A nanobody against a gammaproteobacterial toxin

A site that mixes apolar and charged side chains poses two problems at once. A binder must fit the apolar surface closely enough to displace water, and it must compensate the charged groups that lose water along the way. The target here, a toxin from Gammaproteobacteria, presents such a site across helices and an adjoining strand.

Target sequence: MKYQLTEDADRDVKEILAYSVKSFGVAQTENYFEALKKCIELLADNPNMGNSAEDILPEYLRFPHESHIIFYKNLSSSILVVRILHERMDPKLHLKK

Starting nanobody: QVQLQESGGGLVQAGGSLRLSCATSTHISRILYLAWFRQAPGKEREFVAVLNTFSDSTDYANSVKNRFTISRDNAKNTVYLQMNSLKPEDTAVYYCAASLVAYNPGDPAEYNNWGQGTQVTVSS

Here is the predicted structure of the unmutated complex.
Amino acid sequence: MKYQLTEDADRDVKEILAYSVKSFGVAQTENYFEALKKCIELLADNPNMGNSAEDILPEYLRFPHESHIIFYKNLSSSILVVRILHERMDPKLHLKK
Amino acid sequence: QVQLQESGGGLVQAGGSLRLSCATSTHISRILYLAWFRQAPGKEREFVAVLNTFSDSTDYANSVKNRFTISRDNAKNTVYLQMNSLKPEDTAVYYCAASLVAYNPGDPAEYNNWGQGTQVTVSS
Repeated sequence: MKYQLTEDADRDVKEILAYSVKSFGVAQTENYFEALKKCIELLADNPNMGNSAEDILPEYLRFPHESHIIFYKNLSSSILVVRILHERMDPKLHLKK
Repeated sequence: QVQLQESGGGLVQAGGSLRLSCATSTHISRILYLAWFRQAPGKEREFVAVLNTFSDSTDYANSVKNRFTISRDNAKNTVYLQMNSLKPEDTAVYYCAASLVAYNPGDPAEYNNWGQGTQVTVSS
């Protein structure tokens, strides 16, 4: 597997999908989920696509996707997705660990 | 709506192995949870195994840990349950289930897409 998710990132995905099903319905949520997975796979293949997020934590990168921002780190043979936060959220409040 | 079709059930001697398959009508990339449940006569449907298709994490009922393995083949839109070291108490109808959302992936009430089931009978 070319990417890994932290427990927090896994929870973020679950919460995003639950909100999306409630707000937009199953079909639109399936499309969003497929697109999100493809985006993360692309980041895993091209880890330098993201911009530096060193202002928040060392070695962090960020990449926007739709209304969310994917925060990740490079590992030796993969990327680690640390959080997937709504673009209006303050990442300093959610990434300080 | 996701359609699920199980296959691979049958009669097997205790200690034997079977591999169940569950074909999905949509690409697995559009499903978050793929799970196996089973139901013995007169009992409630019980959790067996679940795969999170995004994280690749898996979880198993304690009664099947280290004997059963859930896996997938994305190209074939198929999820598998490899069942080894089978016991008579594994006798049940096995169901595949799919969900985009589940707060408790081991709870059958959280799934709204189910297959028709496949019978597994383990003789002593």

Numbering is sequential along each chain and follows no antibody scheme. All structures and binding changes described here are computed, and none has been checked by experiment.

At the start, binder F54 in CDR2 lies among target Y3, L5, V13, F33, K37 and I40, with its backbone hydrogen-bonded to Y3. Binder L32 in CDR1, together with L100 and V101 in CDR3, covers the patch around target L17 and F33. Binder R30 in CDR1 forms salt bridges with target E30 and E34. Each step modifies the incumbent, the best design so far, and its substitutions carry forward only if the variant replaces it.

1. Y33→A/D56→W is predicted to bind more weakly than the incumbent. Alanine in CDR1 cannot keep the tyrosine's hydrogen bond to target K14. In CDR2, tryptophan gives up the aspartate's contact with target M1 and only grazes Y3, so the large ring appears to offer little in return. Binder S29 also loses its bond to target E34.

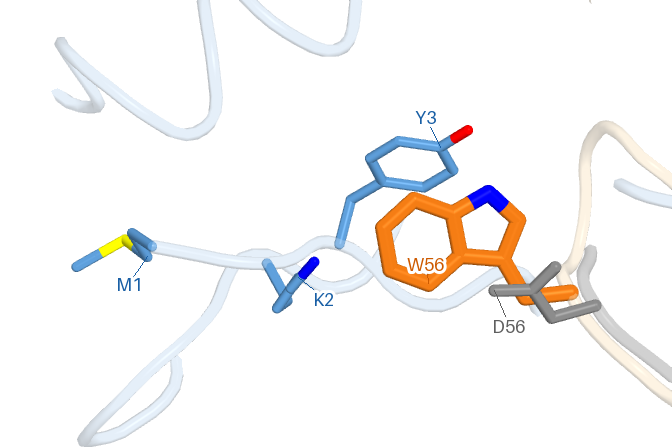
D56→W beside target M1, K2 and Y3, with the old side chain in gray, the new one in orange and target residues in blue. Only one of the repeated predictions is pictured each time, with dashes for its possible hydrogen bonds; only those that persist from model to model count as bonds in the text.

2. With R30→E/L100→Y, the modelled interaction suffers greatly, and the variant cannot be placed reliably on the toxin. Glutamate brings a negative charge where arginine pairs with target E30 and E34, which makes repulsion a plausible cause. Tyrosine may also fit poorly in the leucine's place against target T29, E30 and F33.

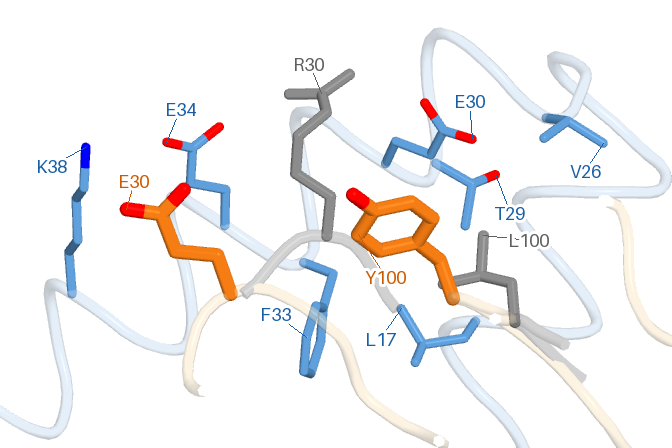
R30→E/L100→Y with target L17, T29, E30, F33 and E34.

3. Grafting Y33→H/F54→I onto the incumbent leaves its predicted grip about unchanged, and the incumbent stays. Histidine makes only glancing contact with target K14 in place of a hydrogen bond. Isoleucine keeps the backbone bond to target Y3 and all the ring's packing partners except I40, suggesting that this pocket can accept an aliphatic side chain.

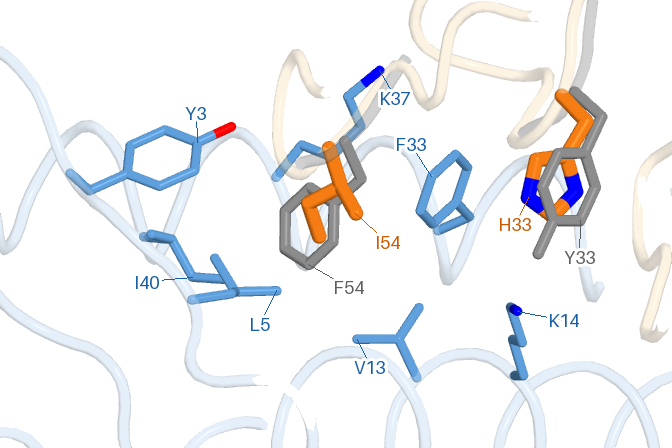
Y33→H/F54→I with target Y3, L5, V13, K14, F33, K37 and I40.

4. It would seem that L32→G/L100→S leaves computed affinity far lower. No dependable binding geometry emerges. Both leucines normally rest on target F33, with binder L32 also covering target L17, and glycine and serine probably supply too little hydrocarbon to bury this patch.

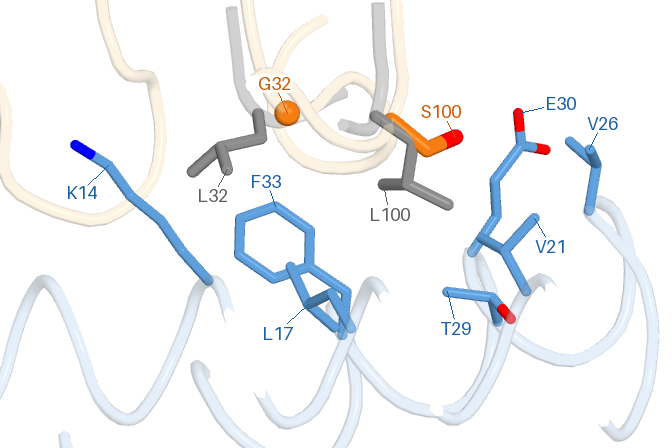
L32→G/L100→S with target L17, V21, T29, E30 and F33.

5. With I31→W/L100→I, predicted binding improves, and the variant becomes the incumbent. In CDR1, I31 only brushes target F33 and K37, whereas tryptophan lies against target E30 and hydrogen-bonds to it, as an indole NH can. Binder I100 retains the leucine's partners and adds target L17. Either gain may outweigh the hydrogen bonds lost from binder S29, Y33 and N52 to target E34, K14 and D10, respectively.

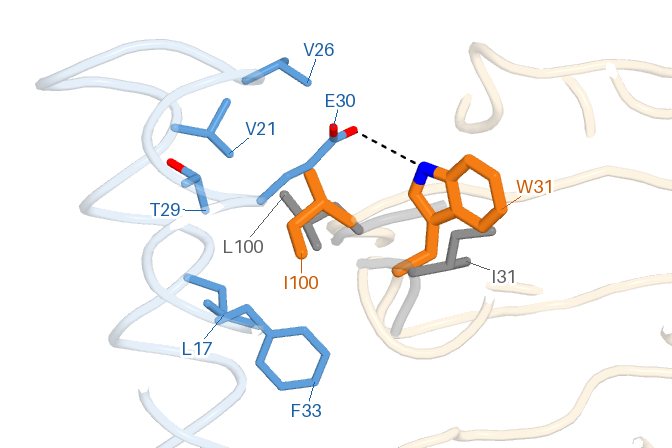
I31→W/L100→I with target L17, T29, E30 and F33.

6. With D56→F/Y103→W included, the binder is expected to outbind the incumbent, and both substitutions are kept. Binder D56 has no steady partner at this stage, while phenylalanine rests against target Y3. In CDR3, tryptophan extends the tyrosine's contact with target A18 to K14 and E15. Both rings plausibly bury more surface at the margins of the site, and the bonds from binder Y33 and N52 return.

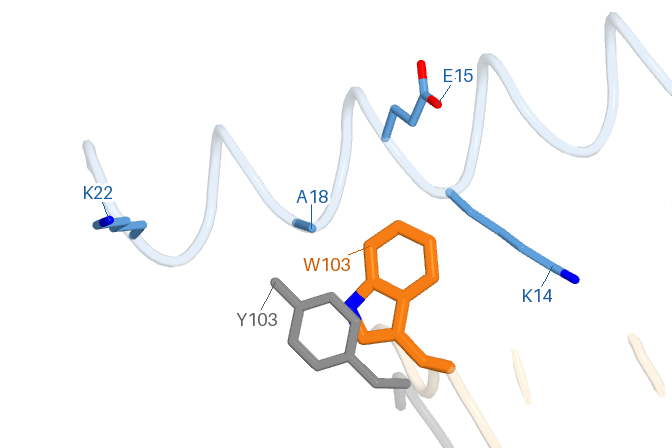
Y103→W with target K14, E15, A18 and K22.

7. F54→W/S55→E is computed to bind far more weakly than the incumbent. Tryptophan reaches target D10 and I84 but loses the backbone bond to Y3, perhaps because its bulk shifts the loop. Glutamate replaces a lightly touching serine and sets a negative charge near target D10, which loses its bond to binder N52. Crowding and repulsion may both contribute.

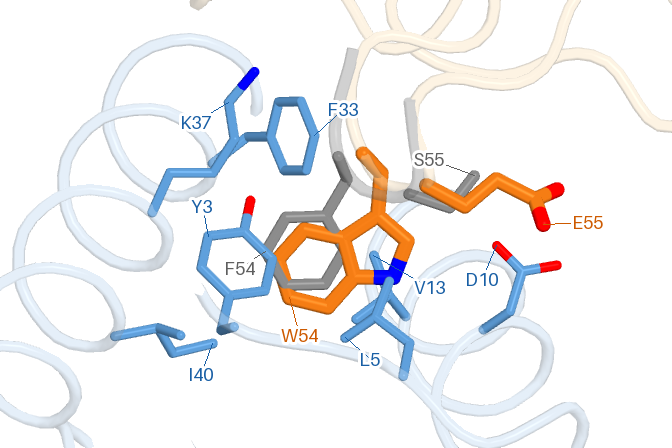
F54→W/S55→E with target Y3, L5, D10, V13, F33 and I40.

8. The predicted interaction of the T53→N/F54→N variant suffers severely, and its position on the toxin is uncertain. The substitutions remove the threonine that bonds to target K37 and the ring that fills the adjacent pocket. An amide is costly to strip of water and is probably a poor partner for target L5, V13 and F33.

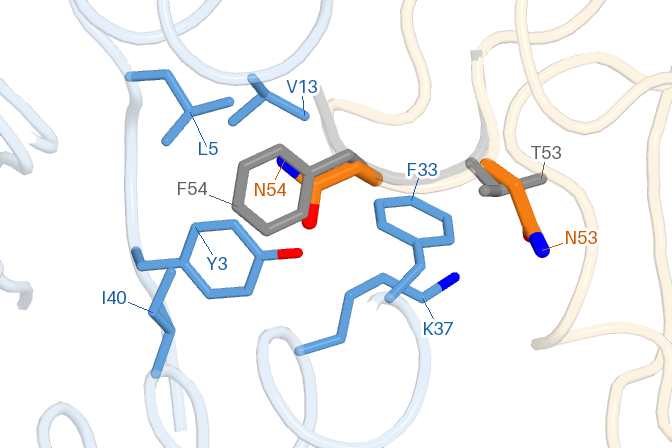
T53→N/F54→N, laid onto the earlier design's pose, with target Y3, L5, V13, F33, K37 and I40.

9. Introducing T53→V/F54→Y greatly loosens the modelled grip, leaving no trustworthy arrangement of the complex. Valine resembles threonine in shape but lacks a hydroxyl to offer target K37, while tyrosine adds a hydroxyl to a largely apolar pocket. Either mismatch could be responsible.

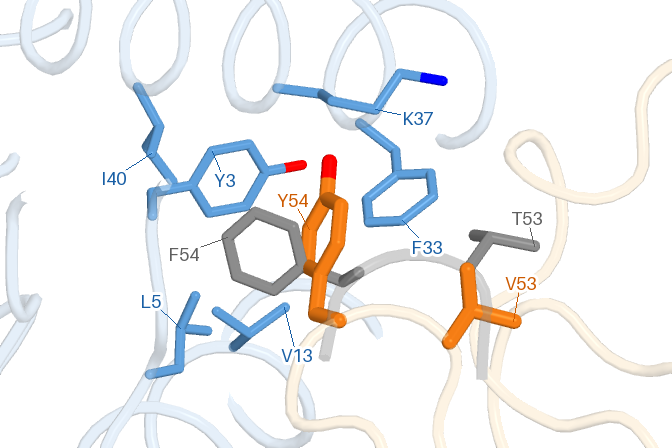
T53→V/F54→Y with target Y3, L5, V13, F33, K37 and I40.

10. R30→N/F56→L appears to leave predicted affinity lower. Asparagine still touches target E30 but loses the arginine's salt bridge there, its hydrogen bond to target N31 and its packing against E34. Leucine fails to maintain the ring's contact with target Y3. Both replacements seem to lack the reach of the originals.

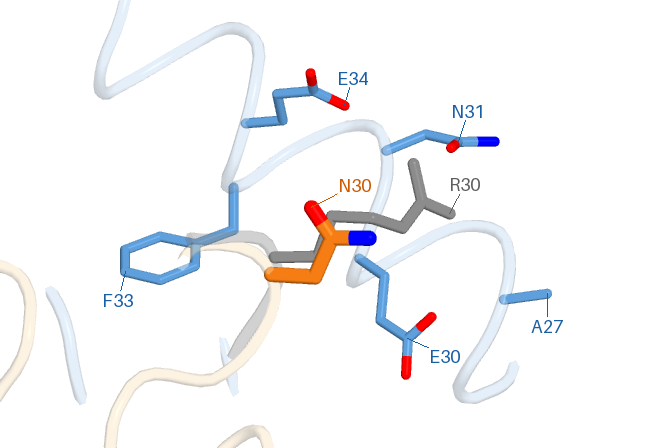
R30→N with target A27, E30, N31, F33 and E34.

11. With S29→R/F54→D, computed binding deteriorates sharply, and no clear binding mode is found. Binder S29 in CDR1 bonds to target K37 through its backbone, and arginine would bring a like charge toward that lysine. Aspartate would place a carboxylate in the apolar pocket, probably at a heavy cost in lost hydration.

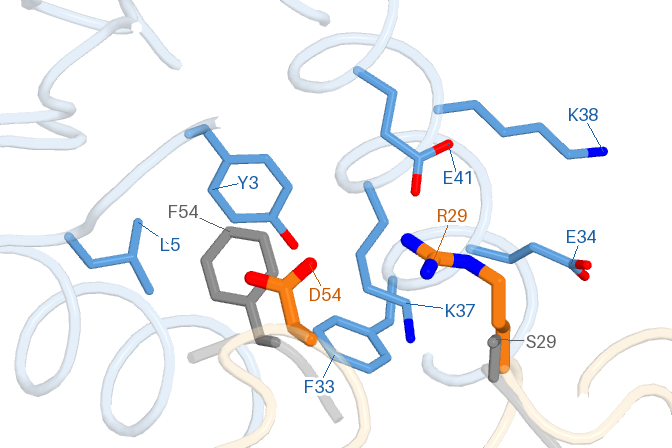
S29→R/F54→D, laid onto the earlier design's pose, with target Y3, L5, F33, E34, K37 and K38.

12. A binder carrying H27→K/L32→W is expected to fall far short of the incumbent. In CDR1, lysine turns a hydrogen bond with target E34 into a salt bridge but also approaches the positive target K38. Tryptophan keeps the leucine's partners and adds target D10, V13 and K14. Meanwhile binder N52 loses target D10 and binder V101 loses target A18, suggesting that the larger ring gains contacts at its neighbours' expense.

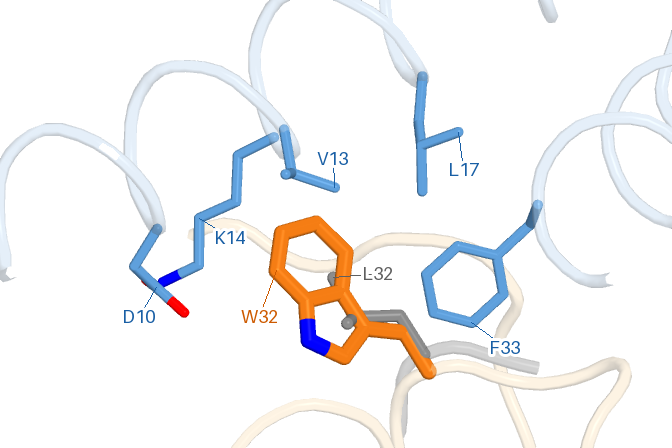
L32→W with target D10, V13, K14, L17 and F33.

13. N52→G/F54→W gives much weaker predicted binding than the incumbent. Glycine in CDR2 forfeits the hydrogen bond to target D10. Tryptophan again reaches target D10 and I84, this time losing both its packing and its backbone bond with Y3. A new contact between binder F56 and target M1 evidently does not compensate.

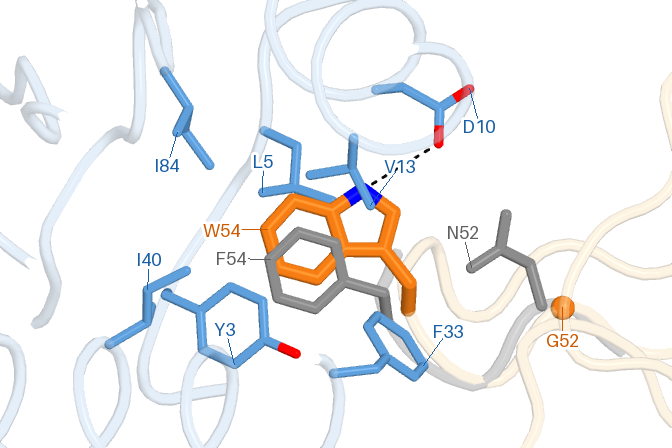
N52→G/F54→W with target Y3, L5, D10, V13, F33, I40 and I84.

14. In the F54→L/I100→R variant, the modelled interaction suffers heavily. Leucine preserves the pocket contacts apart from target I40. Arginine gains a salt bridge with target E30 and touches V26, but abandons L17, T29 and F33, while binder W31 loses its bond to target E30. An ion pair seems a poor exchange for that packing, although leucine may share the blame.

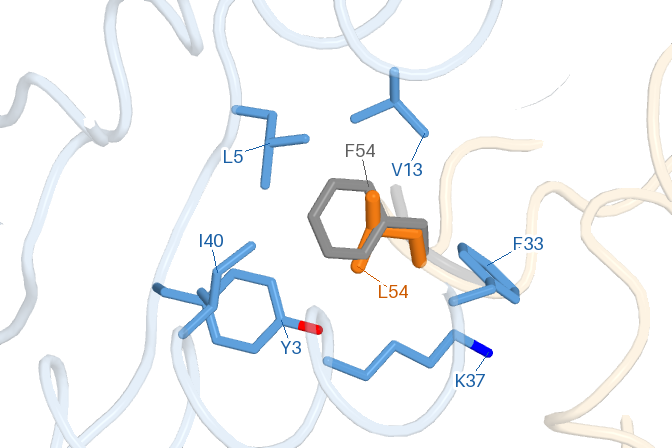
F54→L with target Y3, L5, V13, F33, K37 and I40.

15. Grafting F54→I/A102→G onto the incumbent improves its predicted grip, and the variant takes its place. Isoleucine again holds the pocket without target I40. In CDR3, glycine brushes target K14, whereas alanine has no steady contact. Binder V101 and W103 both leave target A18, gaining target V21 and R11, respectively. Glycine may let the loop settle differently, but the contacts do not clearly explain the gain or assign it to either substitution.

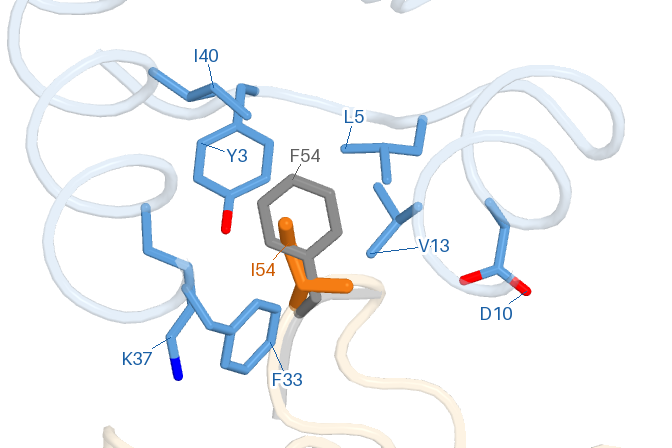
F54→I with target Y3, L5, D10, V13, F33, K37 and I40.

16. It would seem that R30→Q/V101→F leaves computed affinity much lower, with no reliable placement of the binder. Neutral glutamine cannot reproduce the salt bridge to target E30. Phenylalanine may also be too large for the valine's seat against target L17 and V21.

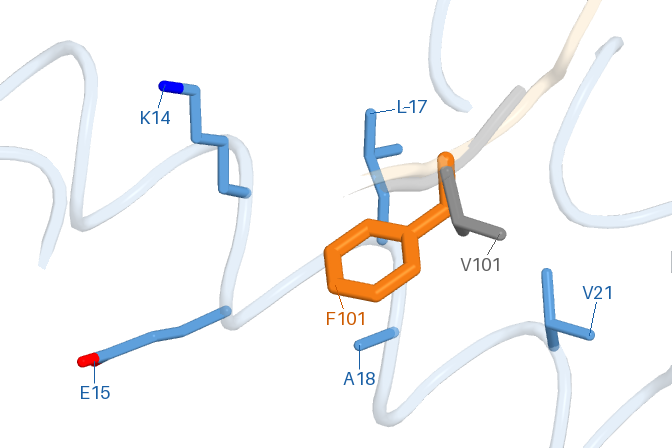
V101→F, laid onto the earlier design's pose, with target K14, E15, L17, A18 and V21.

17. With I54→A/G102→L, predicted binding deteriorates greatly, and the geometry is too uncertain to assign contacts. A methyl group probably leaves much of the pocket around target L5, V13 and F33 empty. Leucine also adds bulk near target K14 and restricts a backbone that glycine leaves flexible.

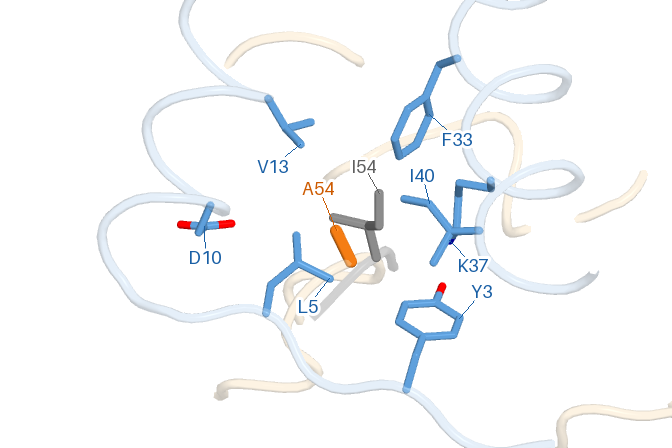
I54→A with target Y3, L5, D10, V13, F33, K37 and I40.

18. With I54→W/I100→L included, the binder is expected to underperform the incumbent by a wide margin. Tryptophan keeps the backbone bond to target Y3, adds D10, I40 and I84, and bonds to the backbone of target A9. Leucine gains target V21 and V26 but loses F33. In CDR1, binder H27 and S29 lose the bonds they make to target E34 in the incumbent, and binder W31 loses its bond to target E30. An overfilled pocket may therefore disturb the interface even when the backbone bond survives.

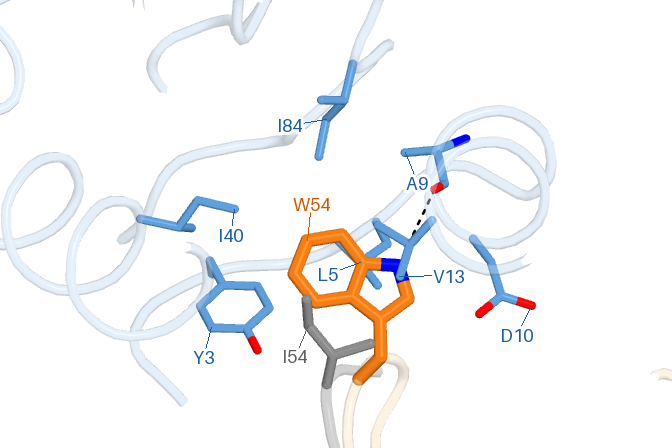
I54→W with target Y3, L5, A9, D10, V13, I40 and I84.

19. I54→F/I100→Y is predicted to bind far more weakly than the incumbent. Phenylalanine recovers target I40. Tyrosine bonds to target E30 and touches V26 but leaves L17, T29 and F33, and binder H27 and S29 again lose their bonds to target E34. Since phenylalanine serves in earlier incumbents, suspicion falls mainly on tyrosine, which vacates the same patch as arginine in step 14.

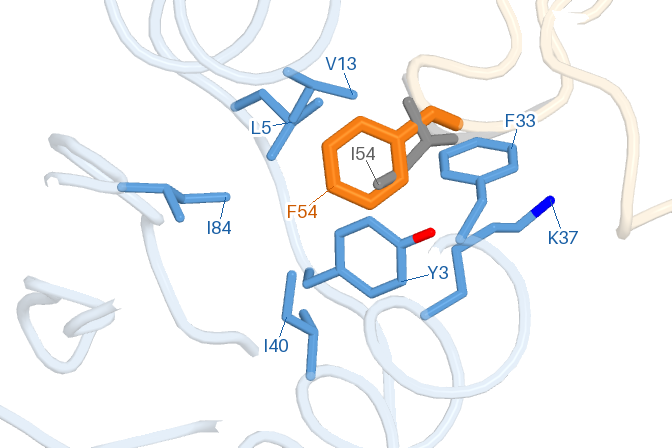
I54→F with target Y3, L5, V13, F33, K37, I40 and I84.

The best design is the incumbent from step 15, carrying I31→W/F54→I/D56→F/L100→I/A102→G/Y103→W. It is predicted to bind far better than the starting nanobody, and its interface is modelled with confidence.

Final sequence: QVQLQESGGGLVQAGGSLRLSCATSTHISRWLYLAWFRQAPGKEREFVAVLNTISFSTDYANSVKNRFTISRDNAKNTVYLQMNSLKPEDTAVYYCAASIVGWNPGDPAEYNNWGQGTQVTVSS

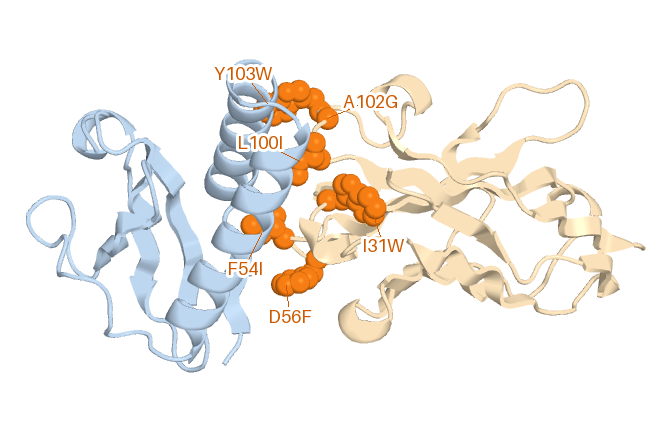
The final complex, with the target in pale blue, the binder in pale orange and the side chains that differ from the start as orange spheres.

The predictions favor an apolar core of well-matched size, although every substitution is tested with a partner and the preferences of single positions remain inferences. Binder position 54 suits isoleucine or phenylalanine, with its backbone bonded to target Y3. Binder L32, I100 and V101 provide branched aliphatic cover for the patch around target L17 and F33. Large rings are favored at the margins, where binder W31 meets target E30, binder F56 meets target Y3, and binder W103, following a flexible G102, meets target R11, K14 and E15.

Around this core, the predictions favor arginine at binder position 30 facing the target's glutamates, along with hydrogen bonds from binder H27, S29, Y33, N52 and T53 to target E34, K14, D10 and K37. They disfavor tryptophan, alanine or polar groups at binder position 54, glycine or tryptophan at 32, serine, arginine or tyrosine at 100, and acidic side chains beside target D10 or E30. Added contacts appear to help most when the core packing stays in place.